Student: One residue stands out at this site: an arginine on a strand of the target, the only positively charged side chain there. The target is a MoaD/ThiS family protein from Burkholderiales, and the binder is an antibody Fv. Numbering simply counts along each chain.
The target's sequence: MSLPNDPDDAPTSLSFTVTVNAQARTLPAASTLADLMALIGETSTATAPATATAVNGEFVPISRRAARTLREGDQVTCFQLIVGG
The starting antibody, heavy chain then light: VH: DVQLQESGPSLVKPSQTLSLTCSVTGDSITTGYWSWIRKFPGNRLEYMGYVLSDGRTVYNPSLKSRISITRDTSKNQYYLDLNSVTTEDTATYYCANLPYGYWGQGTLVTVSA VL: DIVLTQSPATLSVTPGNSVSLSCRASQSYGDYLHWYQQKSHESPRLLIKFVKTLMSGIPSRFSGSGSGTDFTLSINSVETEDFGMYFCQQYNGVLYTFGGGTKLEIK

Computed backbone of the complex, before any changes:
């Protein structure tokens, strides 16, 4: 039985586009959520844990960002966690 | 903390291949984008290319016929080969992970007879 | 095929004065424009991402502006530690490109 093409199969293009809070962002192929967060300035440092992320409505904790490969058309939501003041 | 360190010869003769190693500690080169960048004596920077997390490469078209970027994931190293060098390839070479803001210290390579 | 043209090539300034550094792109890739500083004997340091986003630890006297193909790095009240090279950078969906740089030097 032949398998259908999986959209996560290695793409032929060298880049793809996601949205981040509805703003388009183009990334090199095989980019992860961690790569995106590093790119857009929500830094990889511990001082940035106030930023929370979801992909297509599903929460992705900081510890899983490097394992979450993004693909064309993914909708990423970034939101700030307000820590008590 | 991620650290990048360039290593290789400081002197290469014209027509030879310039070969450099970037040793990476603190993160796996199978994630992110791992770049080579060079700075010429006139302070101009040139982005040479990068290797993607799946091993594919993207090269500056001006270097396409001469450049090769490879990696050894078991050593957590990636490499630059630049063929058929001339004195115009004299530069400080950096390895970098640009999205994360990590750069090596740079290594000066002189191409001279 | 992005060409980033920075002007002026050299900018001489007395500390305490303000300056603006220009970067012009041959094509627009939206707000994919970043600014780097490189001091003597150091690796480049990212100052600003996406035109306007100041990186953590960068003094607030640095700011970025612009859109389309015309972008500006502004330094309000230049300090002696600010002298060095400044580069803009753009990502076109395939490749990163640096501008030719502006040298900021003491007048």
């Amino acid at each position: 039985m032949s398998l259908p093409n999986d959209p996560d199969d290695a793409p032929t293009s060298l880049s793809f586009t996601v949205t981040v809070n509805a703003q388009a962002r183009t990334l090199p192929a095989a980019s992860t959520l961690a790569d995106l967060m590093a790119l857009i300035g929500e830094t990889s440092t511990a001082t940035a844990p106030a930023t929370a992320t979801a992909v297509n409505g599903e929460f992705v904790p900081i510890s899983r960002r490097a394992a979450r490969t993004l693909r064309e058309g993914d909708q990423v939501t970034c939101f700030q966690l307000i820590v008590g003041g | 903390d991620v650290q990048l360190q360039e290593s290789g010869p400081s002197l290469v003769k014209p027509s030879q291949t310039l070969s450099l190693t970037c040793s990476v500690t603190g993160d796996s080169i199978t994630t992110g984008y791992w770049s080579w960048i060079r700075k010429f004596p006139g302070n101009r920077l040139e982005y040479m290319g990068y290797v993607l997390s799946d091993g594919r490469t993207v090269y500056n078209p001006s270097l396409k016929s001469r450049i090769s970027i490879t990696r050894d994931t078991s050593k957590n190293q990636y490499y630059l080969d630049l063929n058929s060098v001339t004195t115009e390839d004299t530069a400080t070479y950096y390895c970098a992970n640009l999205p994360y803001g990590y750069w090596g210290q740079g290594t000066l390579v002189t191409v001279s007879a | 095929d992005i060409v980033l043209t920075q002007s002026p090539a050299t900018l001489s300034v007395t500390p305490g004065n303000s300056v603006s550094l220009s970067c012009r792109a041959s094509q627009s890739y939206g707000d994919y424009l970043h600014w780097y500083q490189q001091k003597s004997h150091e690796s480049p340091r990212l100052l600003i991402k996406f035109v306007k986003t100041l990186m953590s630890g960068i003094p607030s006297r640095f700011s970025g502006s612009g859109s389309g193909t015309d972008f500006t790095l502004s330094i309000n009240s230049v300090e002696t530690e600010d002298f060095g090279m400044y580069f803009c950078q753009q990502y076109n969906g395939v490749l990163y490109t640096f501008g030719g740089g502006t040298k900021l030097e003491i007048k």
What holds the two together at the outset?

Tutor: Everything here about structure and binding is calculated, not measured. In the starting model, light Asp31 forms a salt bridge with that arginine, target Arg25, and light Phe50 packs beside it. Heavy Tyr33 and heavy Tyr100 cover the target's helix around Asp35 and Ala38, while heavy Tyr50 and heavy Leu52 lie on target Pro28. This design is the first parent.

Student: The first step makes two substitutions: heavy tyrosine 33 to phenylalanine and light phenylalanine 50 to tyrosine. Heavy Tyr33 packs on target Pro28, Ser31 and Asp35 and hydrogen-bonds to Ser31. Light Phe50 packs on Arg25, Leu39 and Ile40. What happens?

Tutor: Predicted binding is greatly reduced, so the parent stays. The model cannot place the variant reliably, which leaves no new contacts to read. Phenylalanine lacks the hydroxyl behind the Ser31 bond, a possible cause, but the two substitutions are not separated here.

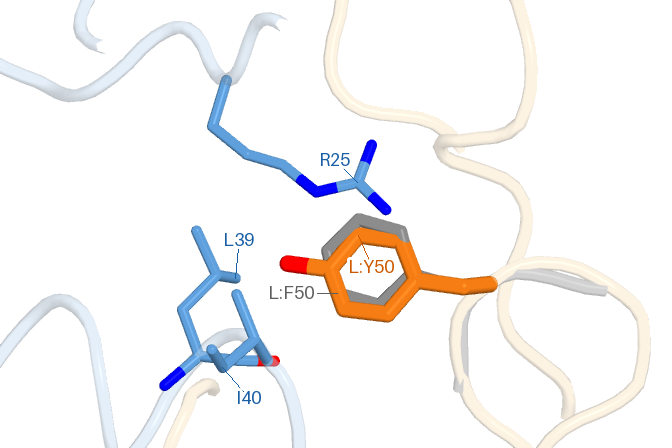
Light phenylalanine 50 to tyrosine, with the old side chain gray, the new one orange and target residues Arg25, Leu39 and Ile40 blue. Each close-up shows one of several predicted models, with close polar atoms joined by dashes; the text goes by what most predictions agree on, which may be fewer bonds.

Student: From the same parent, the next step combines heavy tyrosine 50 to arginine with light tyrosine 32 to tryptophan. Heavy Tyr50 packs on target Pro28. Light Tyr32 packs on Arg25 and Thr26 and hydrogen-bonds to the backbone of Thr26.

Tutor: The pair is computed to be unfavorable, and the parent is kept. Heavy Arg50 finds no lasting contact, while light Trp32 packs on target Arg25, Leu39 and Ile40. The antibody shifts: heavy Tyr33 trades Pro28 for Leu39, and heavy Val58 leaves Leu14. Perhaps a charged side chain suits nonpolar Pro28 poorly, though the tryptophan may share the blame.

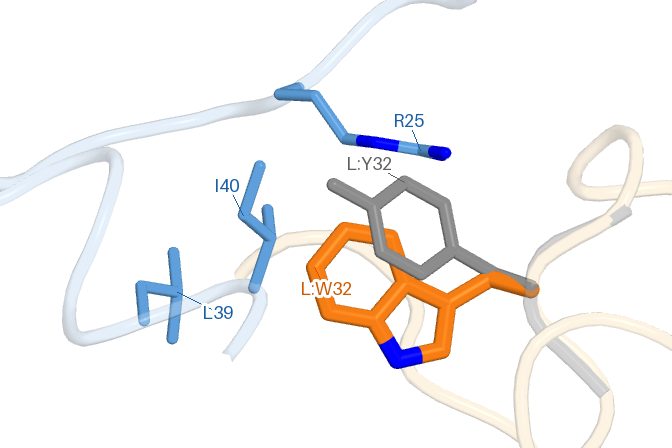
Light tyrosine 32 to tryptophan, near target residues Arg25, Leu39 and Ile40.

Student: Now a single substitution in the same parent, light glycine 93 to histidine. The glycine's own backbone hydrogen-bonds to target Ser15. Does a side chain help there?

Tutor: The modelled interface deteriorates badly, and the parent is unchanged. No trustworthy placement emerges for the histidine. Glycine has no side chain, so the likeliest trouble is added bulk where the backbone sits close to the target.

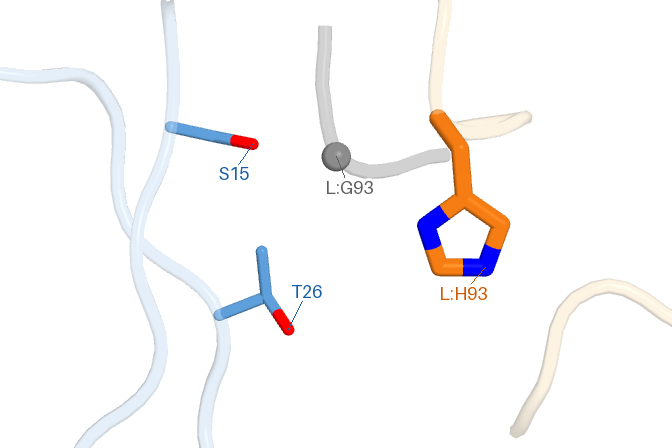
Light glycine 93 to histidine, near target residues Ser15 and Thr26.

Student: This step returns to the heavy chain, with tyrosine 33 to asparagine and tyrosine 100 to valine. Tyr33 has the contacts already described. Tyr100 packs on target Asp35 and Ala38, and hydrogen-bonds to Asp35 and to the backbone of Ala34 and Asp35.

Tutor: Predicted affinity falls steeply; the parent remains. Again the model offers no dependable pose. Two aromatic rings disappear at once, which probably strips away much of the packing, but the step cannot say which loss matters more.

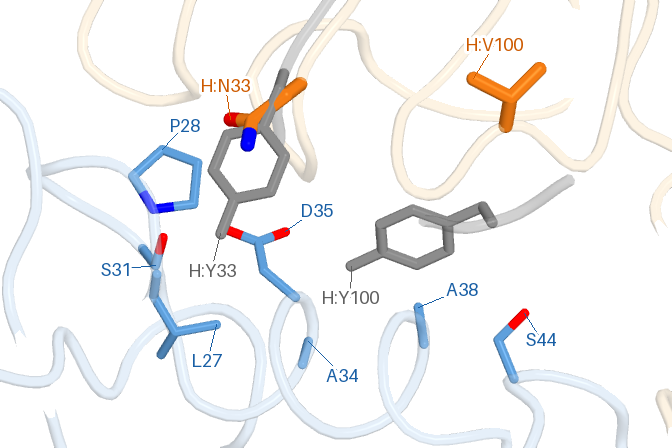
Heavy tyrosine 33 to asparagine and heavy tyrosine 100 to valine, near target residues Leu27, Pro28, Ser31, Ala34, Asp35, Ala38 and Ser44.

Student: Still from the starting design, heavy arginine 56 becomes threonine and light tyrosine 32 becomes phenylalanine. Arg56 only grazes target Ser13, Leu14 and Ala29. Light Tyr32 still packs on Arg25 and Thr26 and bonds to the Thr26 backbone.

Tutor: Together they are computed to be highly unfavorable, and the parent holds. The variant's placement is too uncertain to interpret. Nothing in the contacts tells us which substitution does the harm.

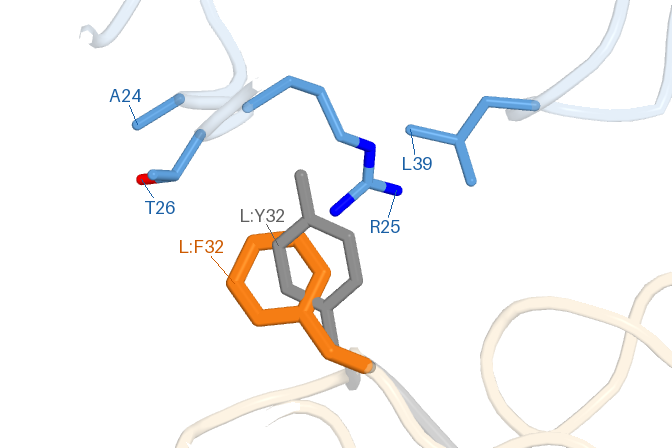
Light tyrosine 32 to phenylalanine, near target residues Ala24, Arg25, Thr26 and Leu39.

Student: Next, light tyrosine 32 to asparagine, alone. The tyrosine's contacts with Arg25 and Thr26 are at stake. What does the smaller, polar side chain do?

Tutor: Predicted binding is improved, and this variant becomes the new parent. Asn32 itself makes no lasting contact. Instead the antibody resettles: heavy Tyr33 now hydrogen-bonds to the backbone of target Asp35 and packs on Ala38 and Leu39, while heavy Tyr50 gives up its packing on Pro28. A plausible reading is that a smaller side chain at light 32 permits this arrangement.

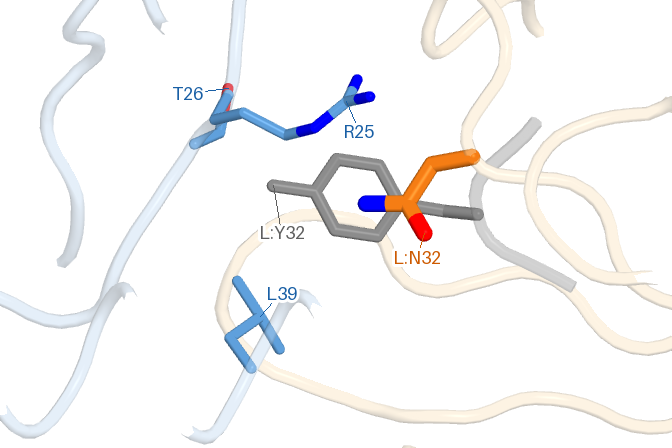
Light tyrosine 32 to asparagine, near target residues Arg25, Thr26 and Leu39.

Student: In this new parent, heavy tyrosine 33 to phenylalanine is tried by itself. The tyrosine bonds to the Asp35 backbone and packs on target Asp35, Ala38 and Leu39.

Tutor: The modelled interface deteriorates sharply, so the parent with light Asn32 stays. Heavy Phe33 packs only on Pro28. Light Phe50 and light Tyr91 pick up packing, but heavy Ser53 loses its hydrogen bond to Asp35 and heavy Arg56 its bond to the Ala29 backbone. With one substitution, the result belongs to position 33, and the missing hydroxyl is the likely cause.

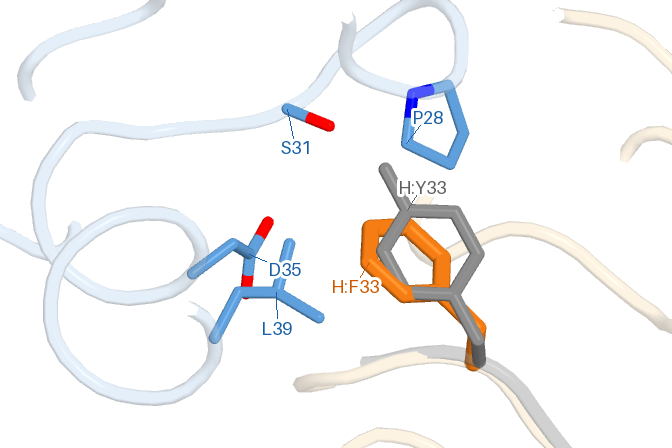
Heavy tyrosine 33 to phenylalanine, near target residues Pro28, Ser31, Asp35 and Leu39.

Student: Light glycine 93 to tyrosine comes next. In this parent the glycine only brushes target Ser15, Thr26, Leu27 and Pro28. Could a ring use that space?

Tutor: Predicted affinity drops heavily, and the parent is retained. The tyrosine cannot be placed with confidence. As with histidine, the simplest inference is that this spot has little room for a side chain.

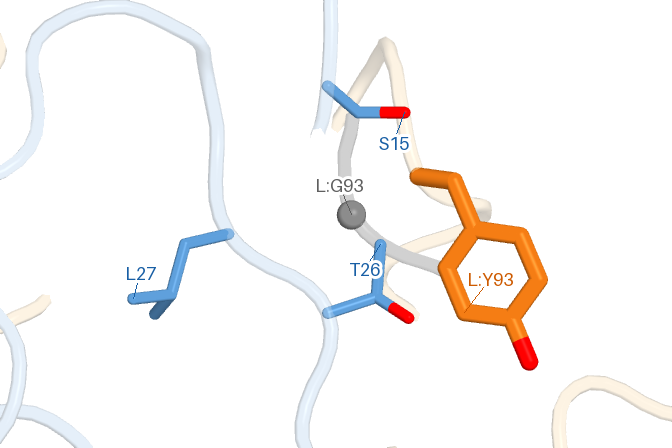
Light glycine 93 to tyrosine, near target residues Ser15, Thr26 and Leu27.

Student: This step pairs heavy aspartate 54 to arginine with heavy proline 99 to asparagine. Asp54 has no lasting contact in the parent, and Pro99 packs on target Ala38 and Leu39.

Tutor: The pair is computed to be favorable, and it becomes the new parent. Arg54 hydrogen-bonds to the backbone of target Ala30. Asn99 bonds to the backbone of Ala38 and still packs on Leu39. Nearby, heavy Arg56 gains a salt bridge with Asp35, and light Val94 packs on Met1. Both new side chains can hydrogen-bond, which may explain the gain, but credit cannot be divided between them.

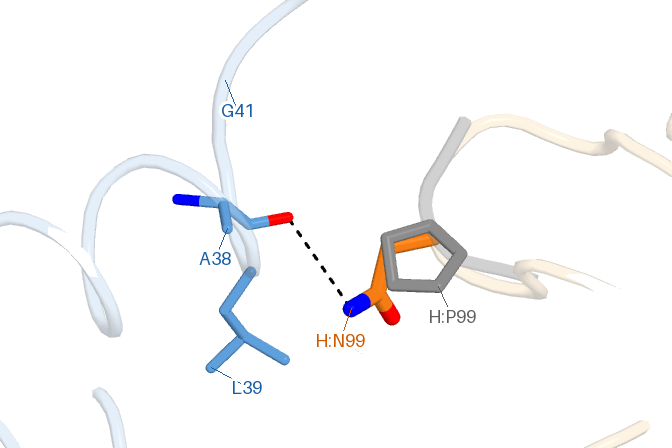
Heavy proline 99 to asparagine, near target residues Ala38, Leu39 and Gly41.

Student: Now the same two heavy positions change again: arginine 54 to glycine and asparagine 99 to proline. That puts the bonds to the Ala30 and Ala38 backbones in question, along with the packing on Leu39.

Tutor: Predicted binding is reduced, and the parent with Arg54 and Asn99 remains. Gly54 makes no lasting contact, and Pro99 keeps only the packing on target Leu39. Heavy Tyr100 also loses Glu42, and light Lys49 its bond to the Gly41 backbone. Neither new side chain can replace the lost hydrogen bonds, a likely reason for the decline.

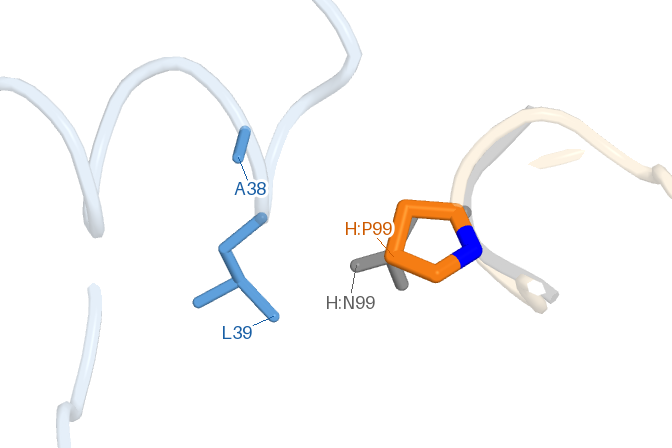
Heavy asparagine 99 to proline, near target residues Ala38 and Leu39.

Student: Heavy tyrosine 50 to lysine follows, on its own. Tyr50 has only slight contact with target Pro28 in this parent, so does its identity matter?

Tutor: It seems to: the substitution is computed to be strongly unfavorable, and the parent stays. Lys50 touches Pro28 just as lightly, so its own contacts do not explain the size of the loss. The pose moves, though, and heavy Tyr33 swaps its Asp35 backbone bond and its packing on Ala38 and Leu39 for a bond to Ser31. Placing a positive charge beside a nonpolar proline may be part of the problem.

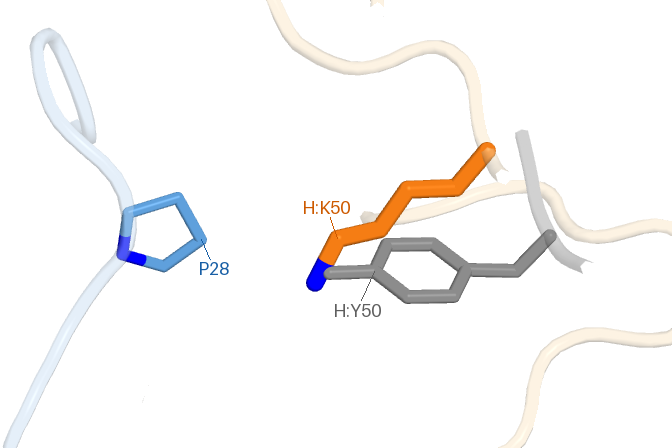
Heavy tyrosine 50 to lysine, near target residue Pro28.

Student: Two heavy substitutions again: glycine 32 to serine and arginine 54 to threonine. Gly32 lightly touches target Ala38, and Arg54 bonds to the backbone of Ala30.

Tutor: Predicted affinity falls by a large margin; the parent carries on. Ser32 just touches Asp35, and Thr54 just touches Ala30. The shifted pose also costs heavy Tyr33 its Asp35 backbone bond, heavy Ser53 its bond to Asp35 and heavy Val58 its packing on Met1. Threonine is shorter than arginine and uncharged, a possible factor, but the serine is not cleared.

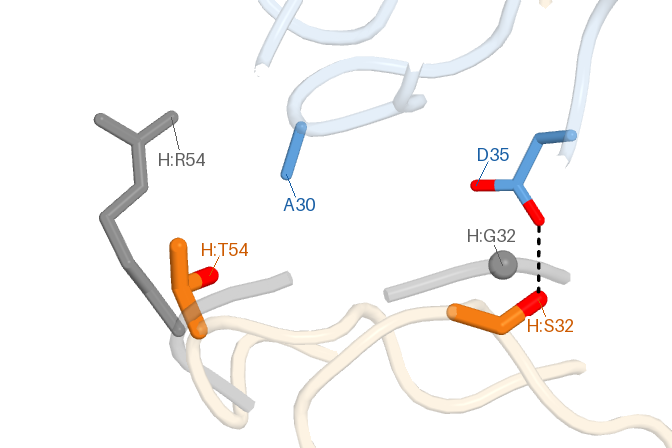
Heavy glycine 32 to serine and heavy arginine 54 to threonine, near target residues Ala30 and Asp35.

Student: On the light chain, tyrosine 91 to methionine. The tyrosine packs on target Leu39, and methionine is nonpolar too. Is that enough?

Tutor: Not in the model, where the interface deteriorates severely and the parent is kept. Met91 still packs on Leu39, so that contact alone explains little. Around it, heavy Tyr33 loses the Asp35 backbone and Ala38, and heavy Arg54 loses the Ala30 backbone. The aromatic ring may help support the pose in a way that methionine does not.

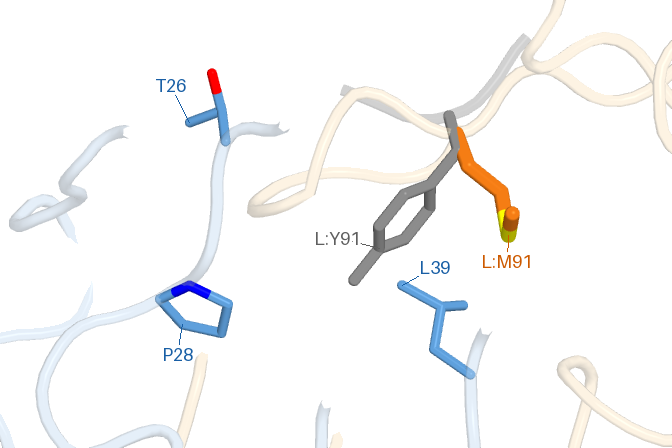
Light tyrosine 91 to methionine, near target residues Thr26, Pro28 and Leu39.

Student: The next pair is heavy asparagine 99 to proline with heavy tyrosine 100 to arginine. Asn99 has its Ala38 backbone bond and Leu39 packing. Tyr100 packs on target Ala38, Gly41, Glu42 and Thr43. Might arginine pair with Glu42?

Tutor: No such pairing appears, and predicted binding is reduced, leaving the parent in place. Arg100 merely grazes Ala38 and Thr43, while Pro99 packs on Ala38 and Leu39. Heavy Tyr50 and heavy Leu52 regain Pro28, but heavy Tyr33, Arg54 and Arg56 lose backbone hydrogen bonds. Giving up the ring at 100 probably costs packing, though proline 99 changes at the same time.

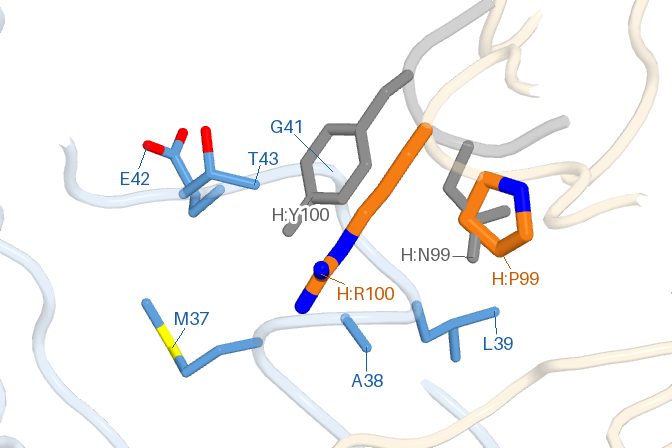
Heavy asparagine 99 to proline and heavy tyrosine 100 to arginine, near target residues Met37, Ala38, Leu39, Gly41, Glu42 and Thr43.

Student: Heavy glycine 32 to asparagine is tested alone. The glycine makes only light contact with target Ala38.

Tutor: The substitution is computed to be unfavorable, and the parent stands. Asn32 does pack on Ala38, yet heavy Asn99 loses its bond to the Ala38 backbone, heavy Tyr100 its packing on Glu42 and heavy Val58 its packing on Met1. The added bulk may disturb these neighbors.

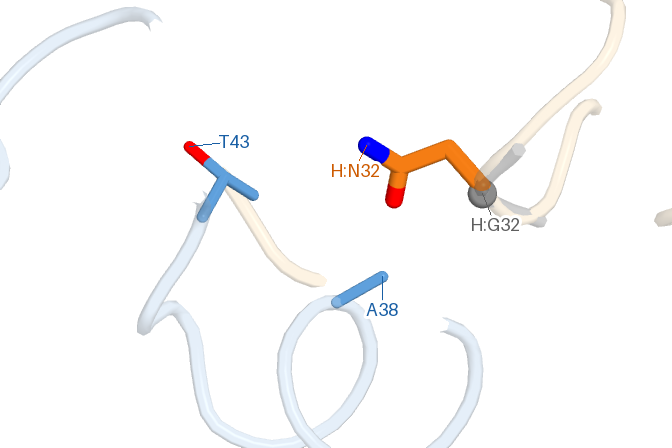
Heavy glycine 32 to asparagine, near target residues Ala38 and Thr43.

Student: So which design finishes best?

Tutor: The last parent, with light Asn32, heavy Arg54 and heavy Asn99. It is predicted to be far better than the starting design.
The final antibody, heavy chain then light: VH: DVQLQESGPSLVKPSQTLSLTCSVTGDSITTGYWSWIRKFPGNRLEYMGYVLSRGRTVYNPSLKSRISITRDTSKNQYYLDLNSVTTEDTATYYCANLNYGYWGQGTLVTVSA VL: DIVLTQSPATLSVTPGNSVSLSCRASQSYGDNLHWYQQKSHESPRLLIKFVKTLMSGIPSRFSGSGSGTDFTLSINSVETEDFGMYFCQQYNGVLYTFGGGTKLEIK

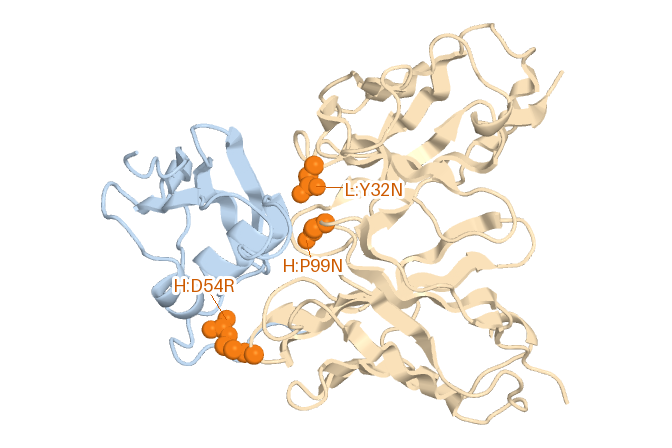
The whole final complex, with the target pale blue, the binder pale orange and the side chains that differ from the start shown as orange spheres.

Student: What does this target want from a binder?

Tutor: The predictions favor tyrosine at heavy 33, whose ring packs on Pro28, Ala38 and Leu39 while its side chain bonds to the Asp35 backbone; phenylalanine alone fails there. They also favor tyrosine at light 91, against Leu39. Heavy Tyr100 looks valuable across Ala38 to Thr43, but both of its replacements are tested alongside other changes.

Around the helix, they favor side chains that can hydrogen-bond: arginine at heavy 54 for the Ala30 backbone and asparagine at heavy 99 for the Ala38 backbone. Those two arrive together, so their separate worth is open. Heavy Arg56 ends up in a salt bridge with Asp35, and light Asp31 in one with Arg25; both fit by charge, though neither is tested alone.

Some positions call for restraint. The predictions favor glycine at light 93 and heavy 32, and asparagine rather than a large aromatic at light 32, although the aromatic swaps there come with partners. They disfavor lysine at heavy 50, near Pro28, and arginine fares poorly there too, in company. The broader lesson is to judge a substitution by the whole pose: light Asn32 touches little, yet the predicted interface improves around it.